The target is a thermonuclease family protein from Alphaproteobacteria: MASPAAAFELCSSSKRHTCVVDGDTVWIQGEKIRLADIDTPETEARCERERVGAAAAADRLAELLGPGAFEIKRGDPLDGRLVDRHGRTLAVIEIDGVSVGAMLVEEGLARQWTGRRQSWCD

Our starting antibody Fv is: VH: QVQLQQSGPRLVRPSQTLSLTCAISGDSITNSDAQWSWIRQSPSRGLEWLGRTYYNGRWYNDYAVSVKSRITVNPDTSRNQFTLQLNSVTPEDTALYYCARVDTSEDNIYFAYWGQGTLVTVSS VL: QSALTQPASVSGSPGQSITISCTGTSSNIGGYDEISWYQQHPDKAPKVLLYDVSKRASGVSSRFSGSKSGNTASLTISGLQAEDQADYHCSSGADDTEVVFGGGTKLTVL

Structure prediction before any mutation:
Amino acid sequence: MASPAAAFELCSSSKRHTCVVDGDTVWIQGEKIRLADIDTPETEARCERERVGAAAAADRLAELLGPGAFEIKRGDPLDGRLVDRHGRTLAVIEIDGVSVGAMLVEEGLARQWTGRRQSWCD
Amino acid sequence: QVQLQQSGPRLVRPSQTLSLTCAISGDSITNSDAQWSWIRQSPSRGLEWLGRTYYNGRWYNDYAVSVKSRITVNPDTSRNQFTLQLNSVTPEDTALYYCARVDTSEDNIYFAYWGQGTLVTVSS
Amino acid sequence: QSALTQPASVSGSPGQSITISCTGTSSNIGGYDEISWYQQHPDKAPKVLLYDVSKRASGVSSRFSGSKSGNTASLTISGLQAEDQADYHCSSGADDTEVVFGGGTKLTVL
Repeated sequence: MASPAAAFELCSSSKRHTCVVDGDTVWIQGEKIRLADIDTPETEARCERERVGAAAAADRLAELLGPGAFEIKRGDPLDGRLVDRHGRTLAVIEIDGVSVGAMLVEEGLARQWTGRRQSWCD
Repeated sequence: QVQLQQSGPRLVRPSQTLSLTCAISGDSITNSDAQWSWIRQSPSRGLEWLGRTYYNGRWYNDYAVSVKSRITVNPDTSRNQFTLQLNSVTPEDTALYYCARVDTSEDNIYFAYWGQGTLVTVSS
Repeated sequence: QSALTQPASVSGSPGQSITISCTGTSSNIGGYDEISWYQQHPDKAPKVLLYDVSKRASGVSSRFSGSKSGNTASLTISGLQAEDQADYHCSSGADDTEVVFGGGTKLTVL
């Protein structure tokens, strides 16, 4: 699948088509996708460390997806569910068979998803 | 500014279908950052969430177990509205019915926008 | 029967602080932080006060605060005022596909 004409950038408006929300949430061609294997700091941060971490994770996700050479594996790898309670598509995104989420964890920008969010401010 | 306007009959006979409509202004029913719900309120059960519809690449529905066999919530994209259909009503379905909108853009689940309410009486 | 248990009524005097509880299970309160509180005056639709346990909705006074401990979420109203007299409802996800409400609490300001 070819990359969209516009490069991946951070979301900046209520009209969203292809953009990064944060390090674990992205819009791809009008579909909102949650990376099911990880958790990242949120952009509505509770502390400065979380705010900085959220920006770094989002920028890195946009950079990784920018070439457009990724594959979306829809479904939560643990239980097969297709959507979460917020209506986001649960998926793992891969580049050459390697999870983008795993890359973010290795770089210290994300944590492996454990079933609930954990604080980034401790 | 998002606004929700309800319409529909206020009296329904037992065994018939309760049908209500919620018209949306200030937002699109296909907004993937929104979910569209029906909630009712009665003295005996308080607030009771009934179900929802929403769009993210395709349409999804979720229904409360208590009404799942009788309920349908349908979007109408051409009119920017959604409907509640509740089949085989009994007097126990007498309630004040609300439509409501959730904004999911920040991983939040709360009902920020409510319709004006429609009191539906199920009676012979 | 409500999935979440609230006291039927609470009362307080102007200027006092009061707390309204909302008790569920580990599957809808203890294990989930998507808990919200609504204020409802007579003949009006509910209005959201708090979400995600403790975050205030836009325009809501800092007199309203929320917390959670174990399987109980709490709404605290400090500096109680006459206009706080209303019904208060808590809500949570029952799981990934349902939303549940508490039975509601009538607050009387004496």

Every structure and binding outcome here is computed rather than measured.

## Trial 1: HC Asp107Thr and LC Asp95Tyr

We begin with a replacement in each antibody chain, heavy (HC) and light (LC), both numbered sequentially. HC Asp107, in CDR-H3, forms salt bridges with target Arg88 and Arg117 but lies near the like-charged Glu42. It also rests against target His86, with a backbone hydrogen bond. LC Asp95, in CDR-L3, only grazes target Arg85.

This variant is expected to be a weaker binder, so the start remains our best design so far, the incumbent. No reliable pose emerges, and we cannot divide the blame between the replacements.

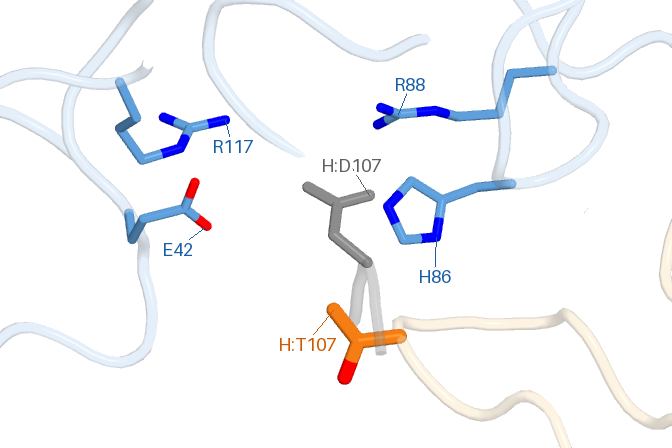
HC Asp107Thr is shown with target Glu42, His86, Arg88 and Arg117, with the old side chain gray, the new one orange and target residues blue. Throughout, dashed lines are the polar contacts of just the one model drawn; the text follows the consensus of the predictions, so the two can differ.

## Trial 2: HC Asp107Gly

Now the same aspartate, with its bridges to the target's arginines, alone becomes glycine.

Predicted binding is about the same, and the incumbent stays. Only the backbone hydrogen bond to target His86 survives. Perhaps relief from repulsion by target Glu42 offsets the lost salt bridges.

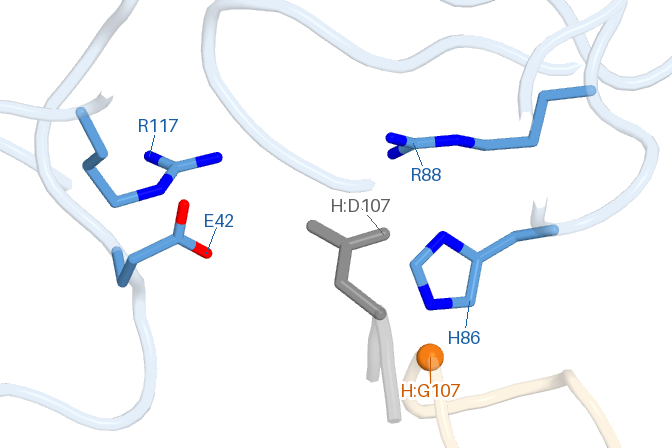
HC Asp107Gly appears with target Glu42, His86, Arg88 and Arg117.

## Trial 3: HC Asn56Tyr and LC Asp95Tyr

HC Asn56, in CDR-H2, hydrogen-bonds to the backbone of target Lys32 and Gly87. It becomes tyrosine, as does LC Asp95, on the fringe of target Arg85.

We expect a far weaker binder, and neither replacement is kept. The variant cannot be placed on the target with confidence. A bulky ring may not fit where a small amide meets the target's backbone, though the second replacement clouds that reading.

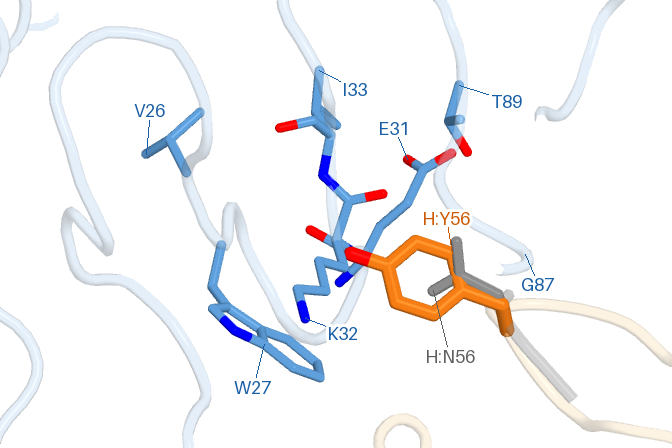
HC Asn56Tyr is overlaid on the earlier design's pose, among target residues including Lys32, Gly87 and Thr89.

## Trial 4: LC Gly93Val

LC Gly93, in CDR-L3, just brushes target Arg85. Valine gives it a small, branched side chain.

The result is expected to be a stronger binder and becomes the incumbent. The valine itself still makes little contact, but HC Ile109 now leans on target Arg85, and LC Asp96 gains a salt bridge to that arginine. The benefit may be indirect: valine is less flexible than glycine and could steady the loop.

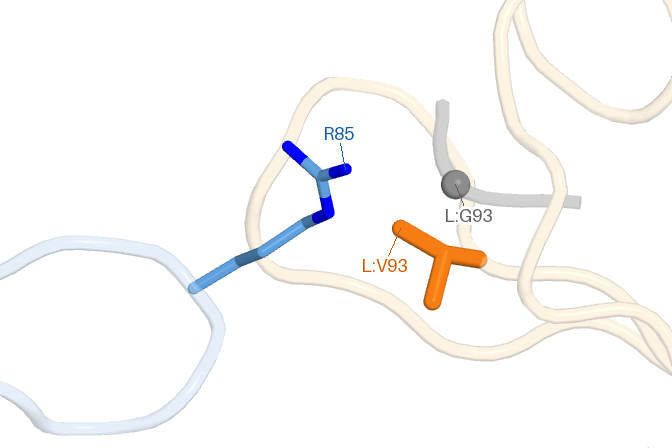
LC Gly93Val is shown beside target Arg85.

## Trial 5: HC Asn56Asp and LC Tyr32Phe

In this incumbent, HC Asn56 keeps its bonds to the target's backbone, hydrogen-bonds to target Thr89 and lies against target Glu31 and Lys32. It becomes aspartate, while LC Tyr32, in CDR-L1 against target Arg85, loses its hydroxyl.

The prediction is a much weaker binder with no dependable pose, so the incumbent holds. Aspartate has nearly asparagine's shape but lacks its hydrogen-bond donor, and it would bring negative charge near target Glu31. That is a plausible cause, although the phenylalanine may contribute.

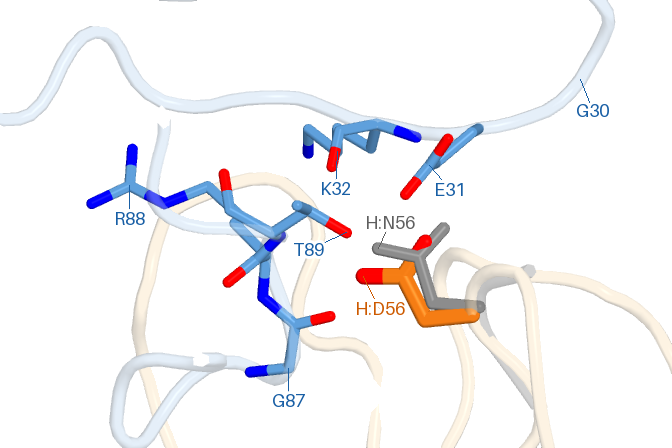
HC Asn56Asp is overlaid on the earlier design's pose, near target Glu31, Lys32, Gly87 and Thr89.

## Trial 6: LC Asp96Tyr

LC Asp96, in CDR-L3, pairs its charge with target Arg81 and Arg85. What happens with tyrosine?

Expected binding is essentially unchanged, and the aspartate stays. The ring lies against target Arg81, Asp84 and Arg85, so packing along this loop may compensate for the missing salt bridges.

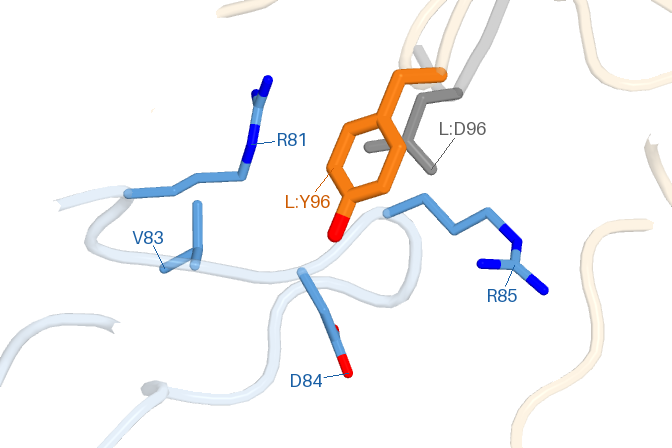
LC Asp96Tyr appears with target Arg81, Val83, Asp84 and Arg85.

## Trial 7: LC Glu34Tyr

Tyrosine next replaces LC Glu34, in CDR-L1. This glutamate sits against target Arg85, forms a salt bridge with it and hydrogen-bonds to target His86.

Here we expect a weaker binder, and the replacement is dropped. Tyrosine touches both target residues, and HC Gln35 gains a hydrogen bond to the Arg85 backbone, but the glutamate's polar bonds are gone. At this position, packing seems a poor substitute for them.

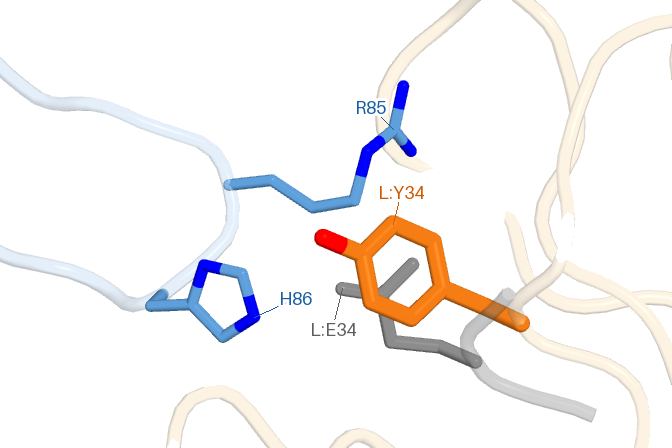
LC Glu34Tyr is shown with target Arg85 and His86.

## Trial 8: LC Tyr32Gln

We return to LC Tyr32, resting on target Arg85, which now becomes glutamine.

This is expected to be a comparable binder, so the incumbent remains. Glutamine hydrogen-bonds to target Arg85, and LC Asp95 adds a backbone hydrogen bond there. LC Glu34 shifts its packing from target Arg85 to His86, while HC Asp33 loses a salt bridge with target Arg16. The gains and losses apparently cancel.

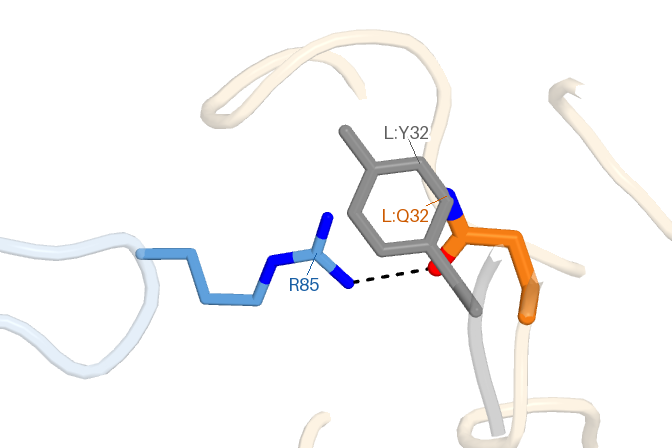
LC Tyr32Gln appears beside target Arg85.

## Trial 9: HC Gly57Val

HC Gly57, in CDR-H2, has no consistent contact with the target. It becomes valine.

A stronger binder is expected, and this is our new incumbent. Valine settles against Glu31, on a target strand. Farther away, HC Glu106 gains a hydrogen bond to target Thr43 and packing against Glu44, and LC Lys55 hydrogen-bonds to the backbone of that same Glu44. The added contact surface probably helps, and may also adjust how the antibody sits.

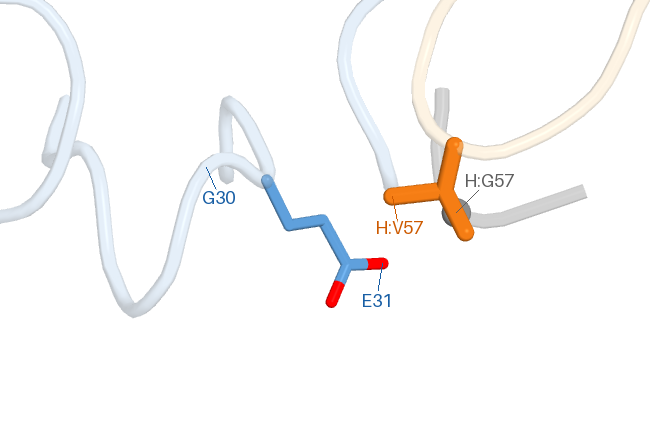
HC Gly57Val is shown with target Gly30 and Glu31.

## Trial 10: HC Asn56Val

Next door, valine replaces HC Asn56, which touches target Lys32 and hydrogen-bonds to target Thr89 and the backbone of Lys32 and Gly87.

This variant is expected to be a far weaker binder and is set aside. Valine contacts target Val83 and Gly87 but makes none of those hydrogen bonds. The salt bridge to target Lys32 passes from HC Asp33 to HC Asp107, HC Ser32 leaves target Trp27, and HC Glu106 loses its bond to target Thr43. These shifts suggest that the asparagine holds the wider interface in register.

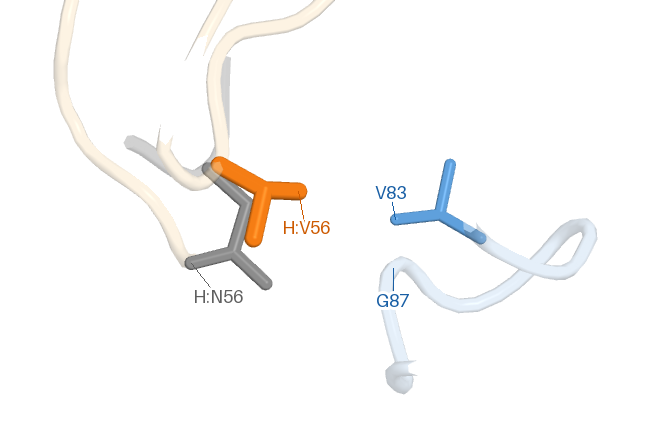
HC Asn56Val appears with target Val83 and Gly87, with the old binder overlaid on the new pose.

## Trial 11: HC Asn56Val and LC Lys55Gln

The same replacement of the hydrogen-bonding HC Asn56 now comes with glutamine at LC Lys55, in CDR-L2. That lysine forms a salt bridge with target Glu44 and bonds to its backbone, but sits near the positive target Arg46.

Again the prediction is a much weaker binder, and the incumbent stands. Glutamine makes no lasting contact. Valine meets target Val83 and Gly87, the previous trial's shifts recur, and HC Tyr54 and HC Asp107 gain packing on target Val83 and Arg88, respectively. Losing the asparagine seems sufficient to explain the result, leaving the lysine's worth uncertain.

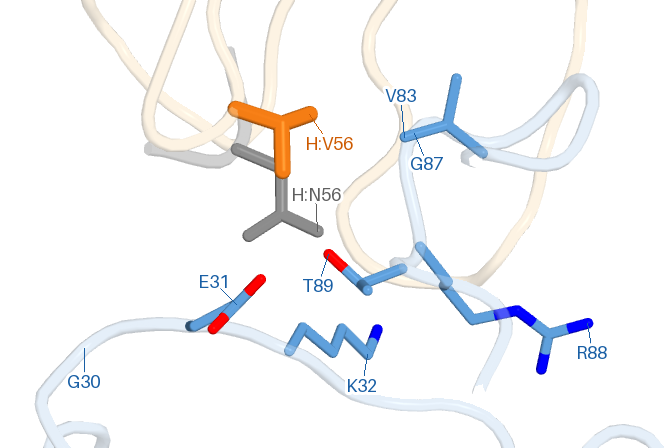
HC Asn56Val is shown among target residues including Lys32, Val83, Gly87 and Thr89.

## Trial 12: HC Ile109Asn

HC Ile109, in CDR-H3, nestles against target Arg85 and His86. Asparagine makes this position polar.

We expect a binder of similar strength, so isoleucine stays. Asparagine merely skims target Arg85, which suggests the isoleucine's packing is dispensable.

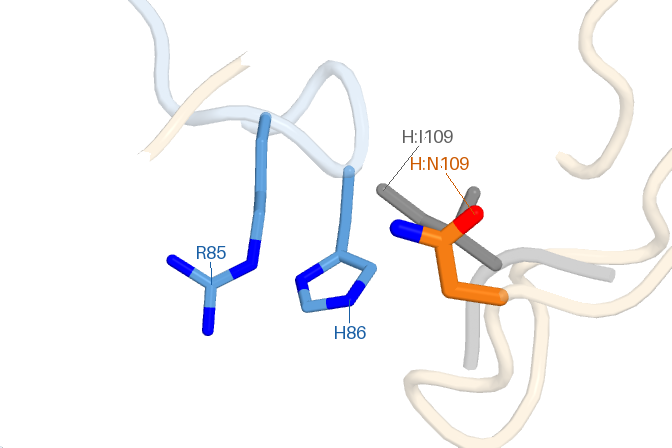
HC Ile109Asn appears with target Arg85 and His86.

## Trial 13: HC Asn108Ile

Its neighbor undergoes the reverse replacement. HC Asn108 makes only glancing contact with target Glu44 and His86.

Predicted binding hardly moves, and we keep the incumbent. Isoleucine scarcely reaches target His86, so it probably buries too little surface to matter.

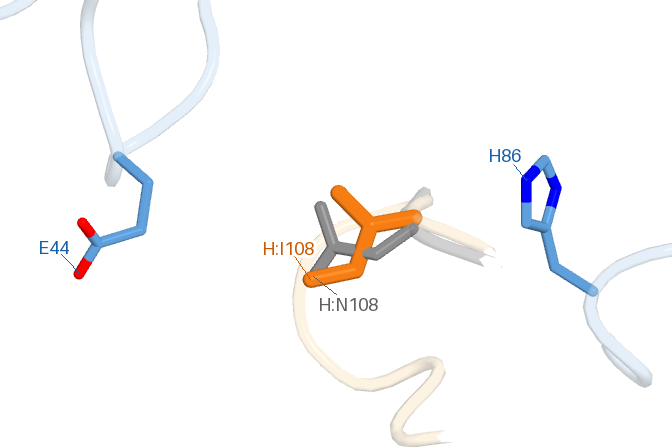
HC Asn108Ile is shown with target Glu44 and His86.

## Trial 14: HC Ser32Thr and HC Glu106Asn

HC Ser32, in CDR-H1, lies against target Trp27 and becomes threonine. HC Glu106, in CDR-H3, hydrogen-bonds to target Thr43, presses against target Glu44 and becomes asparagine.

Together they are expected to give a stronger binder, and both are kept. Threonine maintains the Trp27 contact. Asparagine loses the Thr43 bond and only grazes Glu44, while LC Lys55 loses its bond to that residue's backbone. These contacts do not explain the gain. Removing negative charge beside target Glu44 could help, as could threonine's extra methyl group, but neither replacement is tested alone.

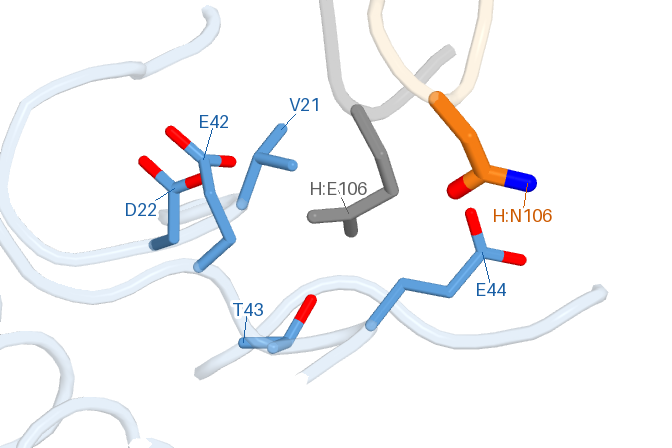
HC Glu106Asn appears with target Val21, Asp22, Glu42, Thr43 and Glu44.

## The overall design and what the target wants

The best design carries LC Gly93Val, HC Gly57Val, HC Ser32Thr and HC Glu106Asn: VH: QVQLQQSGPRLVRPSQTLSLTCAISGDSITNTDAQWSWIRQSPSRGLEWLGRTYYNVRWYNDYAVSVKSRITVNPDTSRNQFTLQLNSVTPEDTALYYCARVDTSNDNIYFAYWGQGTLVTVSS VL: QSALTQPASVSGSPGQSITISCTGTSSNIGGYDEISWYQQHPDKAPKVLLYDVSKRASGVSSRFSGSKSGNTASLTISGLQAEDQADYHCSSVADDTEVVFGGGTKLTVL

It is expected to be a far stronger binder than the start, and its interface is modelled with confidence.

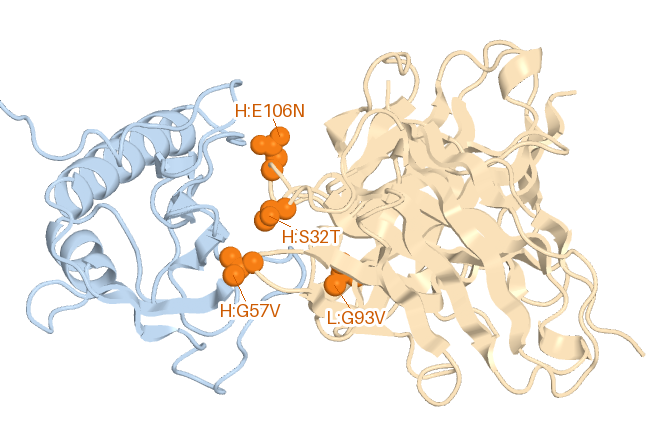
The whole final complex shows the target in pale blue, the binder in pale orange and the side chains that differ from the start as orange spheres.

So what do the predictions favor? Above all, they favor asparagine at HC 56, a small amide that bonds to target Thr89 and the backbone of Lys32 and Gly87. Around it, they favor modest packing against the target's strands, with HC Val57 on Glu31 and HC Thr32 on Trp27, while HC Asp33 pairs with target Lys32.

Along the target loop bearing Arg85 and His86, they favor glutamate at LC 34 and valine over glycine at LC 93. Near target Glu44, the best design combines a positive LC Lys55 with a neutral HC Asn106, though neither one's contribution is isolated. There is more latitude at LC 32, LC 96 and HC 107 through 109, each of which tolerates a quite different residue.

The predictions argue against trading the polar bonds of HC Asn56 or LC Glu34 for packing. They also call for caution with HC Asn56Asp, HC Asp107Thr, LC Tyr32Phe and LC Asp95Tyr, which appear only in pairs expected to bind more weakly.